Interviewer: How does an antibody grip a site where acidic side chains, which are costly to pull out of water, lie beside exposed hydrophobic ones? Our target is a barstar (barnase inhibitor) domain-containing protein from Alphaproteobacteria.

Target sequence: MSASDPLRTLGEHASVTHMKVIRLDASGWRSPEDFYSALLPQLEAPDWHGRNLNALEESLRDGDINKVEPPFKVVVKDAPSEMGDFLSEVAAVFNDVRDATRAEISFEAI

Starting antibody Fv: VH: QVQLQQSGPELEKPGASVKISCKASGYGASYAIINWVKQSHGKSLEWIGLIDLSDGDTSYNQKFRGKATLTVDKSSSTAYMDLLSLTSEDSAVYFCARDSEALKMIAYWGSGTPVTVSS VL: DIELTQSPAIMSASPGEKVTMTCSASSSVKRLHWYQQKSGTSPKRWIYDTSNLFSGVPGRFSGSGSGNSYSLTISSVEAEDDATYYCQQYEDSISTFGSGTKVEIK

Folding the sequences together gives this model.
């Protein structure tokens, strides 16, 4: 049995194999409200969680708010083009949180 | 992270006015909702009111209408509270505190500004 | 205009005792929170939405209640629990703090 590089194998594959992937079907979305309605239950956020980017950034940073904790990835599929500017702002929030806290989170719109 | 920096202690005479400040910094500071809370020595916390730093909208405890006025400087993310017509009953520590947007509760506290009113 | 009345106003306890304090609202509230304040310091967030402990809050603390009647319990008090505890509600951009319960540990 050949020994694999423990650090390389653990870091790369453990991160990928333990990564929760939250997939959101955006084909029917018409406003940012639809995004929050789809995402927040998947994060197990409080029912009264604020529906704005400040609240989202806060709860991504504050580990006492949402029950789903990093690592996770959010993938938004088939969003209408008019949602593009908003989804770019969401991506920026995820990047800011990752940069500030090193939380293993990511956001992708496909 | 979220930080609130309050102005320093004030000593005033009865009948004067005082203006104290609370500067928000950290993520979302420009959209913060800032509460003001009074605590007289040995007494409970009293909510005075709040101001939304993004648009200056306010909500007041009716007890403090005419006593306290809340304003904002949006460019510096700084909330202000003016206390008018001071009496000895206004002597207290005044906290500013920021809401959690996600939890809808007061979650981030300043260190407090002591105000002393003595004749 | 909701009032929050806490009982007792002051209580003493010895280490290891169970203590319970109450928060009564003049009308039903949706969400009730708790803060701990030690002398000379700012209040600290302690329990949100009745029963959820913030990080760093010892497991001996618990909260319960609904409607207009809530309580905070410390199952086995320790010296560091010497503080004043405030309940708080927040609805429609109006906030109310309770009258406070001061816990003195002997």
């Amino acid at each position: 049995m050949s020994a694999s590089d423990p650090l390389r194998t653990l870091g790369e594959h453990a991160s990928v194999t333990h990564m929760k992937v939250i997939r959101l079907d955006a084909s029917g979305w018409r406003s940012p409200e639809d995004f929050y309605s789809a995402l927040l239950p998947q994060l197990e956020a409080p029912d009264w969680h604020g529906r704005n980017l400040n609240a989202l950034e806060e709860s991504l940073r504050d580990g006492d708010i949402n029950k789903v904790e990093p690592p996770f990835k959010v993938v938004v599929k088939d969003a209408p083009s008019e949602m593009g500017d908003f989804l770019s702002e969401v991506a920026a929030v995820f990047n800011d949180v990752r940069d500030a806290t090193r939380a293993e989170i990511s956001f992708e719109a496909i | 992270q979220v930080q609130l920096q309050q102005s320093g202690p004030e000593l005033e005479k009865p009948g004067a006015s005082v203006k104290i400040s609370c500067k928000a910094s950290g993520y979302g500071a420009s959209y913060a909702i800032i509460n003001w809370v009074k605590q007289s020595h040995g007494k409970s916390l009293e909510w005075i009111g709040l101001i939304d730093l993004s648009d200056g909208d306010t909500s007041y405890n009716q007890k403090f209408r005419g006593k306290a006025t809340l304003t904002v400087d949006k460019s510096s993310s700084t909330a202000y509270m003016d206390l008018l017509s001071l009496t000895s009953e206004d002597s207290a520590v005044y906290f500013c505190a920021r809401d959690s947007e996600a939890l809808k509760m007061i979650a981030y506290w300043g260190s407090g500004t002591p105000v002393t009113v003595s004749s | 205009d909701i009032e929050l009345t806490q009982s007792p106003a002051i209580m003493s306890a010895s280490p290891g005792e169970k203590v319970t304090m109450t928060c009564s609202a003049s009308s039903s509230v949706k969400r009730l929170h708790w803060y701990q304040q030690k002398s000379g310091t700012s209040p600290k967030r302690w329990i949100y939405d009745t029963s959820n402990l913030f990080s760093g809050v010892p497991g001996r603390f618990s909260g319960s209640g609904s409607g207009n009647s809530y309580s905070l319990t410390i199952s086995s008090v320790e010296a560091e629990d010497d503080a004043t505890y405030y309940c708080q509600q927040y609805e429609d951009s109006i906030s109310t703090f309770g009258s406070g319960t001061k816990v003195e540990i002997k």

Designer: It needs polar partners for the acids and close packing for the rest. All structures and binding effects here are computed, with no experimental measurements. HC and LC mark the binder's heavy and light chains, each numbered sequentially. At the start, HC CDR3 spans target Trp48 to Glu58, while the LC meets target Trp48, Asp62 and Asp64.

Interviewer: I'm tempted to drop the candidate with HC Asp99Asn, HC Glu101Phe and LC Arg31His. Would I miss a better binder?

Designer: No, drop it; predicted binding declines sharply. In the starting design, HC Glu101 contacts target Ala55 and Glu58, and LC Arg31 lies against target Trp48. The candidate has no reliable pose, so no single change can be blamed.

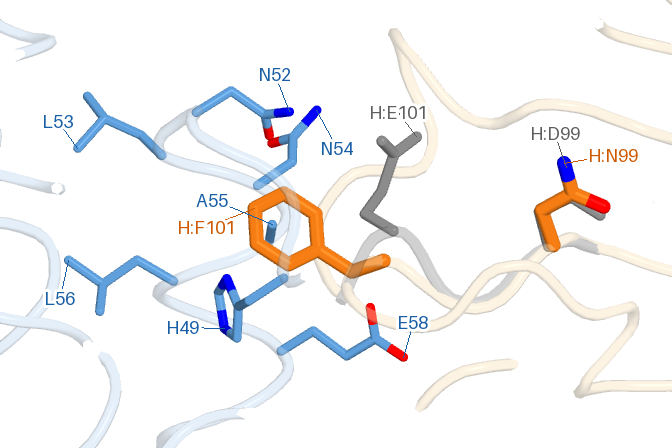
HC Glu101Phe and Asp99Asn are overlaid on the earlier pose near target Ala55 and Glu58, with old side chains gray, new ones orange and target residues blue. These views use one predicted model apiece and draw its polar contacts as dashes; only those that persist from model to model count as bonds in the text.

Interviewer: Give a verdict on HC Gly28Pro with HC Glu101Arg: tighter, looser or the same?

Designer: Much looser, as predicted. HC Gly28 has no steady contact, but proline could constrain its loop, while arginine reverses the charge beside target Ala55. Without a dependable pose, both explanations are guesses.

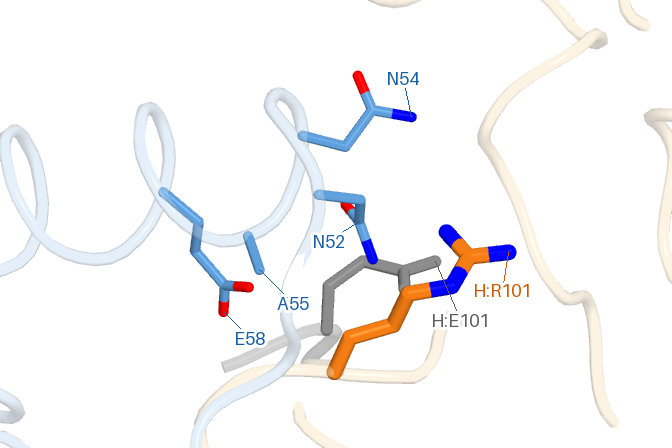
HC Glu101Arg is overlaid on the earlier pose near target Asn52, Ala55 and Glu58.

Interviewer: Claim: HC Tyr31Asp, LC Arg31His and LC Tyr48Trp together beat the incumbent. Agree or disagree?

Designer: Agree; predicted binding improves, and this becomes the incumbent. LC Tyr48, a framework residue, only grazes the target. Tryptophan packs against target Pro46, Trp48 and Ile65 and hydrogen-bonds to the target Asp64 backbone. LC His31 keeps the contact with target Trp48, HC Asp31 eases off target Asn54, and HC Glu101 gains a backbone bond to target Gly50. The larger ring plausibly helps, though its effect isn't isolated.

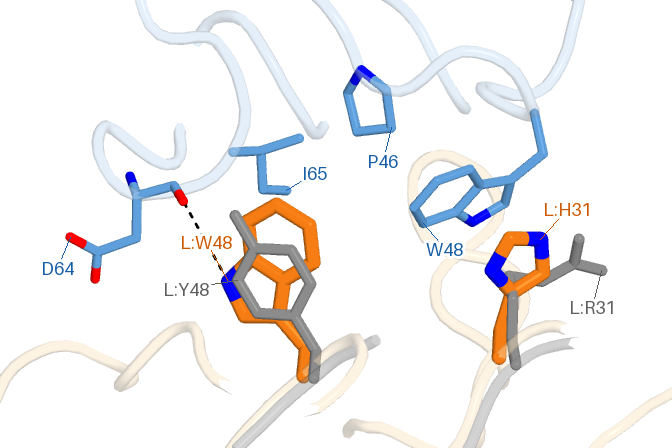
LC Tyr48Trp and Arg31His appear with target Pro46, Trp48, Asp64 and Ile65.

Interviewer: Tag HC Ala102Gly, HC Tyr108Asp and LC Leu53Glu: better, worse or tie?

Designer: Far worse in the prediction, with no trustworthy pose. HC Ala102 nestles among target His49, Ala55, Glu58 and Ile65, and HC Tyr108 hydrogen-bonds to that glutamate. The changes probably sacrifice packing while bringing acids near target Glu58 and Asp64.

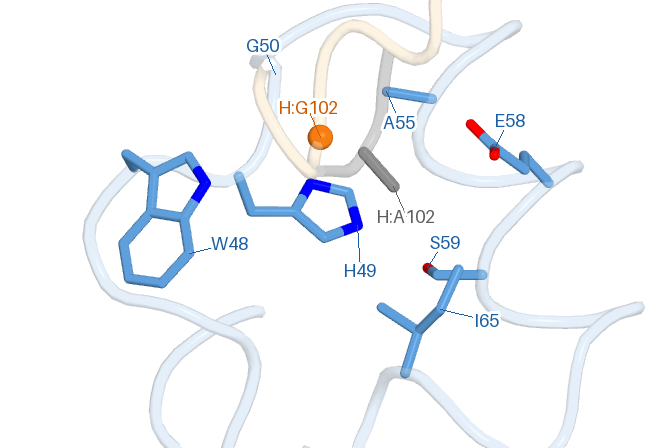
HC Ala102Gly is overlaid on the earlier pose among target His49, Ala55, Glu58 and Ile65.

Interviewer: Would LC Leu53Asn, Phe54Asn and Ser55Asn strengthen the grip?

Designer: No, the modelled grip weakens. The first two CDR2 positions stay marginal. LC Asn55 trades serine's hydrogen bonds with target Asp64 for bonds to the backbone of target Gly63 and Asn66, and LC Trp48 loses its bond too. That appears to be a poor exchange.

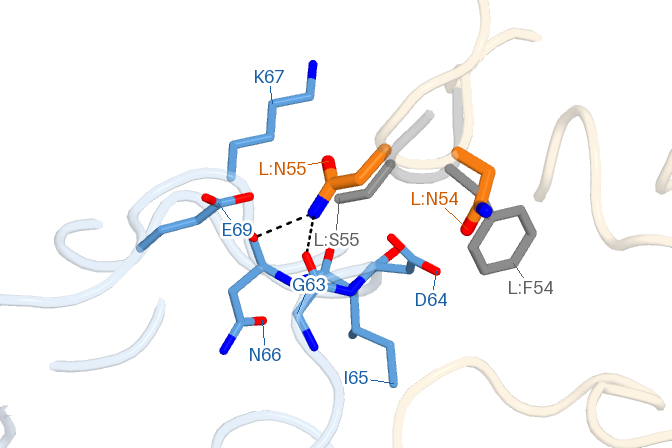
LC Ser55Asn and Phe54Asn appear near target Gly63, Asp64 and Asn66, with the old binder overlaid on the new pose.

Interviewer: Can you tell me whether HC Tyr27Ile, HC Ser100Ala and LC Ser55Phe damage the interface?

Designer: Yes, binding is expected to suffer badly. HC Tyr27 in CDR1 rests on target Glu57, Glu58 and Arg61, while HC Ser100 and LC Ser55 hydrogen-bond to target Glu58 and Asp64, respectively. Losing those hydroxyls may matter, but the new arrangement is uncertain.

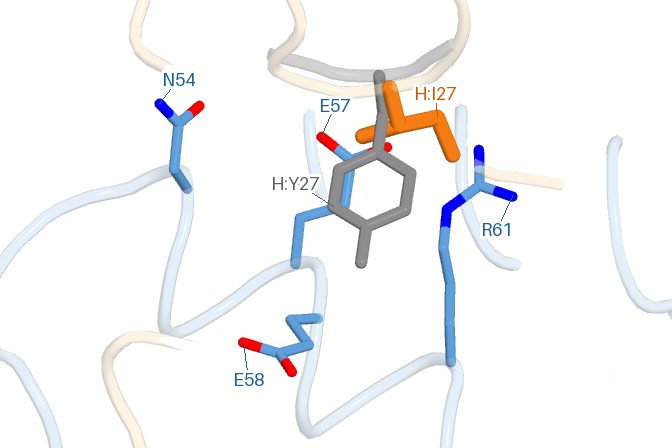
HC Tyr27Ile is overlaid on the earlier pose beside target Glu57, Glu58 and Arg61.

Interviewer: Would I miss a better binder by dropping HC Glu101Phe with LC Trp48Arg and LC Ser55Ile?

Designer: No, computed binding falls steeply, and no clear pose emerges. The changes remove the HC Glu101 side chain that bonds to target Asn52, the LC ring covering the hydrophobic patch, and the serine facing target Asp64. Any of these could contribute.

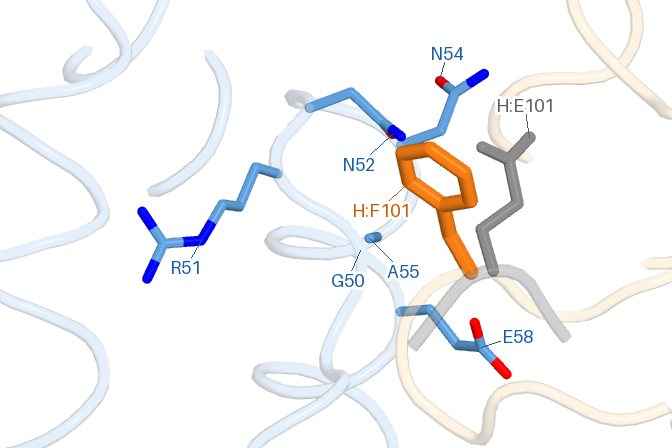
HC Glu101Phe is overlaid on the earlier pose near target Gly50, Asn52 and Glu58.

Interviewer: Your verdict on HC Gly28Asp, HC Asp31Leu and LC Ser55Arg?

Designer: Far looser, by prediction. Both HC positions still only brush target Asn54. LC Arg55 makes salt bridges with target Asp64 and Glu69, but the bonds from HC Glu101 to target Gly50 and from LC Trp48 to target Asp64 disappear. Accommodating the long side chain may shift the binder.

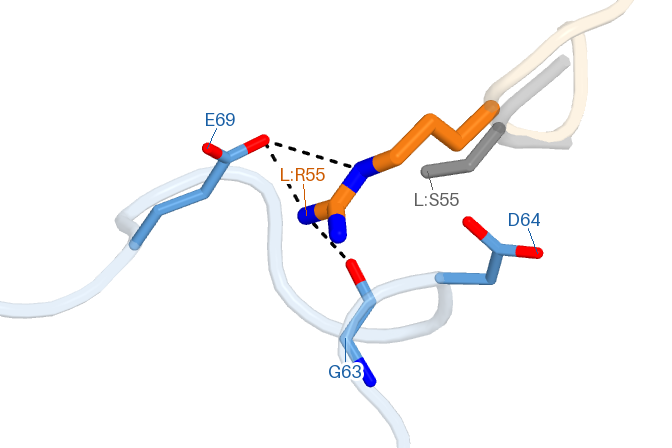
LC Ser55Arg appears with target Gly63, Asp64 and Glu69, with the old binder overlaid on the new pose.

Interviewer: Claim: HC Lys104Asn, LC Trp48Tyr and LC Ser95Phe improve on the incumbent. Agree?

Designer: Disagree; predicted binding is much worse. HC Asn104 gives up lysine's packing against target Trp48, and LC Tyr48 hardly reaches the patch that tryptophan covers. LC position 95 has no steady contact either way, so thinner packing is the likely cause.

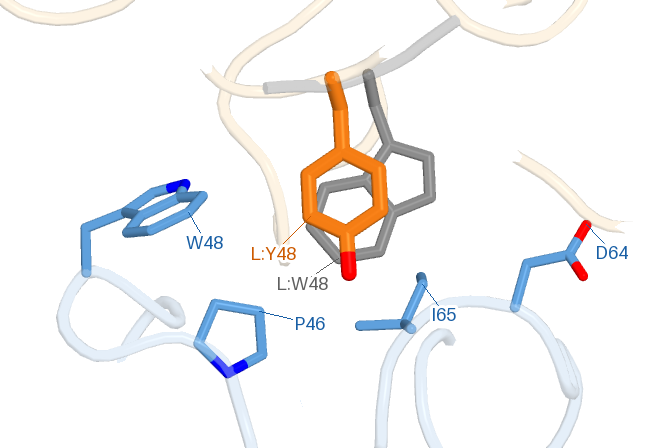
LC Trp48Tyr appears with target Pro46, Trp48, Asp64 and Ile65.

Interviewer: Better, worse or tie for HC Ser100Lys, HC Ala102Phe and LC His31Leu?

Designer: Worse by a wide predicted margin, with no convincing placement. Phenylalanine may overfill alanine's niche, lysine removes the hydroxyl serving target Glu58, and leucine replaces a ring lying against target Trp48.

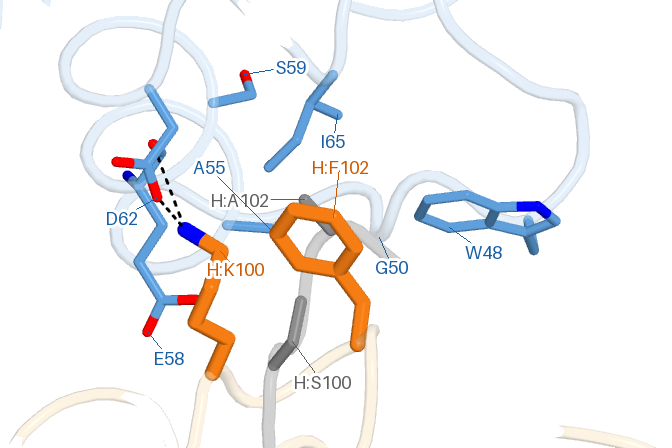
HC Ala102Phe and Ser100Lys appear with target Ala55, Glu58 and Ile65.

Interviewer: Would HC Ser100Lys with HC Lys104Phe strengthen the hold?

Designer: No, it weakens greatly in the model. The incumbent's serine bonds to target Glu58, and its lysine lies along target Trp48. A positive charge may be no substitute for a short, well-placed hydrogen bond, but the pose is unresolved and phenylalanine could also be responsible.

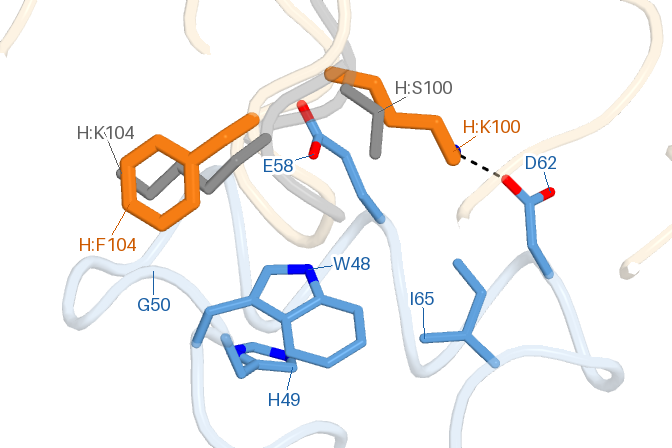
HC Lys104Phe and Ser100Lys appear with target Trp48, Gly50 and Glu58.

Interviewer: Do HC Tyr27His and LC His31Lys damage the interface?

Designer: Yes, predicted binding suffers. HC His27 keeps tyrosine's packing and adds hydrogen bonds to target Asn54 and Glu57. LC Lys31 still meets target Trp48. LC Ser55 gains packing against target Asp64, while LC Trp48 loses its bond there. These mixed contacts don't clearly explain the decline.

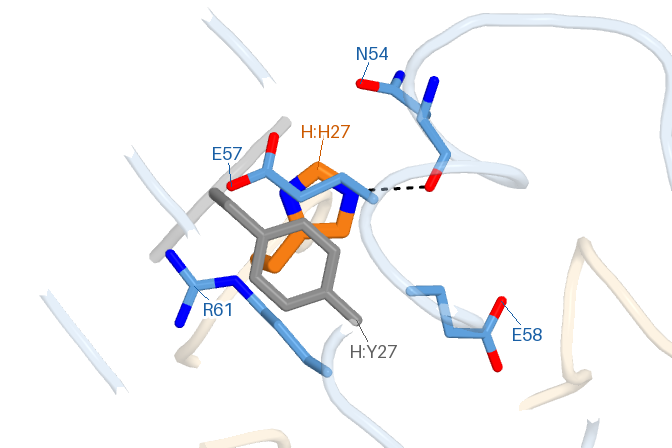
HC Tyr27His appears with target Asn54, Glu57, Glu58 and Arg61.

Interviewer: Suppose I drop HC Asp31Gln with HC Ala102Trp. Am I losing a better binder?

Designer: No, expected binding drops a long way. HC Asp31 only skims target Asn54, whereas HC Ala102 is closely surrounded. I suspect tryptophan cannot fit, although there is no reliable pose to confirm it.

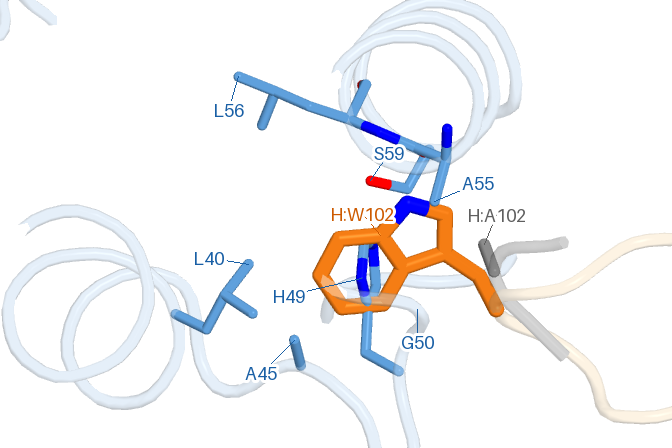
HC Ala102Trp is overlaid on the earlier pose among target His49, Gly50, Ala55 and Ser59.

Interviewer: Tighter, looser or the same with HC Glu101Leu and HC Ala102Glu?

Designer: Much looser, computationally, and the placement is uncertain. Leucine cannot keep glutamate's side-chain bond to target Asn52, and the new acid would probably be crowded beside target Glu58.

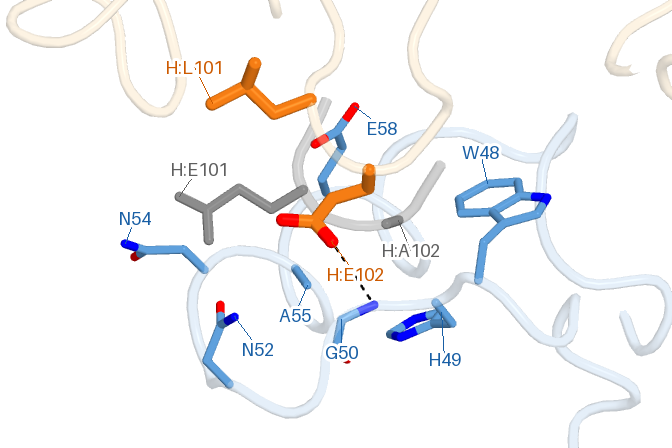
HC Ala102Glu and Glu101Leu appear with target His49, Asn52, Ala55 and Glu58.

Interviewer: Claim: HC Tyr27Asp with LC Ser55Tyr beats the incumbent. Agree or disagree?

Designer: Disagree; it is predicted to bind far worse, without a settled pose. Aspartate may be repelled by target Glu57 and Glu58, where the incumbent's ring packs, and a bulky LC Tyr55 may disrupt the bonding to target Asp64.

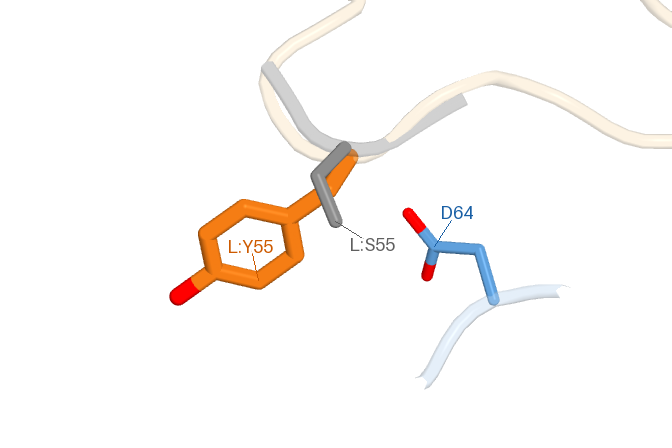
LC Ser55Tyr is overlaid on the earlier pose beside target Asp64.

Interviewer: How would you tag HC Tyr27Lys, Asp55Asn and Glu101Phe?

Designer: Better, as predicted, making it the new incumbent. HC Lys27 replaces tyrosine's broad packing with salt bridges to target Glu57 and Asp96. HC Phe101 loses the bond to target Asn52 but lies across target Asn54, Ala55 and Glu58. HC Asn55 makes no steady contact. HC Arg98 now pairs with target Glu58, and HC Ala102 takes over the backbone bond to target Gly50, while HC Leu103 and Tyr108 lose hydrogen bonds. Since HC Phe101 also appears in losing candidates, its value may depend on the accompanying changes.

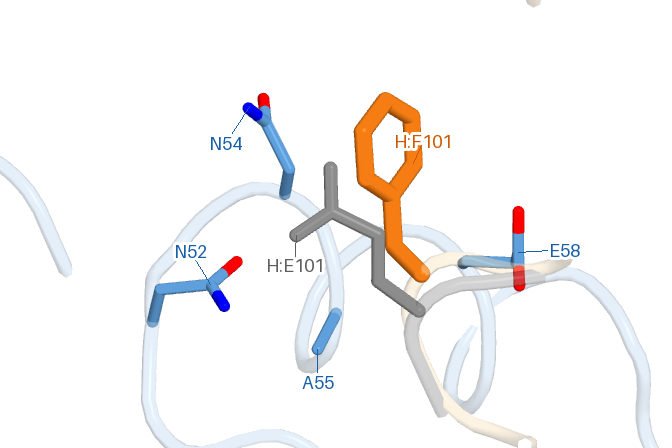
HC Glu101Phe appears with target Asn52, Asn54, Ala55 and Glu58.

Interviewer: Would LC Trp48Gln with LC Phe54Tyr strengthen the grip?

Designer: No, the predicted grip is far weaker. Glutamine gives up the packing against target Pro46, Trp48 and Ile65 and the bond to target Asp64. LC position 54 stays peripheral, which points toward the missing tryptophan.

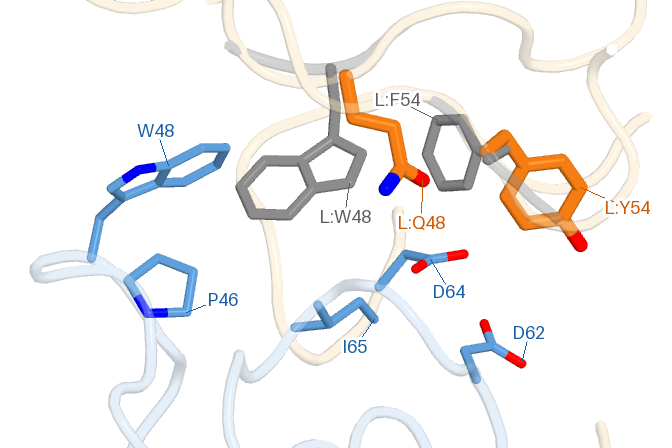
LC Trp48Gln and Phe54Tyr appear with target Pro46, Trp48, Asp64 and Ile65.

Interviewer: Can you tell whether HC Asp99Asn with HC Lys104Met damages the interface?

Designer: It doesn't; binding is predicted to benefit, and both changes are kept. HC position 99 has no steady contact before or after. Methionine touches target Trp48 more lightly than lysine does, yet HC Leu103 regains its backbone bond to that residue. Removing the charges may let the loop settle, but the direct contacts don't explain the gain.

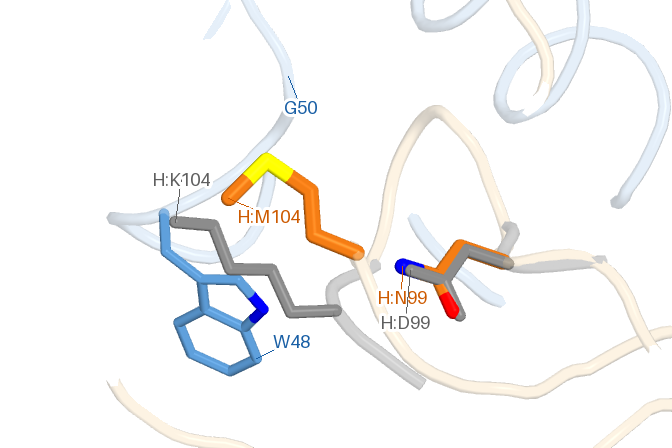
HC Lys104Met and Asp99Asn appear with target Trp48 and Gly50.

Interviewer: Which design comes out best overall?

Designer: That one, with a confidently modelled interface and far better predicted binding than the start. It carries HC Tyr27Lys, Tyr31Asp, Asp55Asn, Asp99Asn, Glu101Phe and Lys104Met, plus LC Arg31His and Tyr48Trp.

Final sequence: VH: QVQLQQSGPELEKPGASVKISCKASGKGASDAIINWVKQSHGKSLEWIGLIDLSNGDTSYNQKFRGKATLTVDKSSSTAYMDLLSLTSEDSAVYFCARNSFALMMIAYWGSGTPVTVSS VL: DIELTQSPAIMSASPGEKVTMTCSASSSVKHLHWYQQKSGTSPKRWIWDTSNLFSGVPGRFSGSGSGNSYSLTISSVEAEDDATYYCQQYEDSISTFGSGTKVEIK

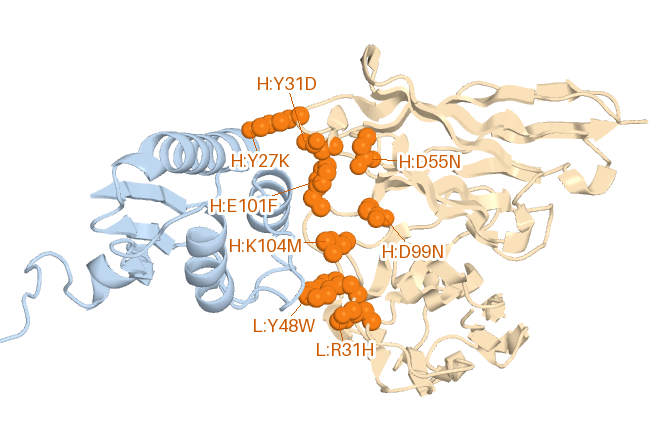
The final complex shows the target in pale blue and the binder in pale orange, with side chains that differ from the start as orange spheres.

Interviewer: So what does this target want from a binder?

Designer: The predictions favor tryptophan at LC 48 over target Pro46, Trp48 and Ile65, with LC His31 and HC Leu103 helping to cover that patch. They favor well-placed partners for the target's acids: HC Lys27 for Glu57 and Asp96, HC Arg98 and Ser100 for Glu58, LC Arg45 for Asp62, and a small LC Ser55 for Asp64. HC CDR3 lies close enough to bond through its backbone, with alanine at 102 and, in this setting, phenylalanine at 101.

They disfavor replacing LC Trp48 or HC Ala102, enlarging either serine, and pointing acids at the target's glutamates. Because the changes come in groups, these preferences are inferences. Even new salt bridges can accompany weaker predicted binding when existing backbone bonds are lost.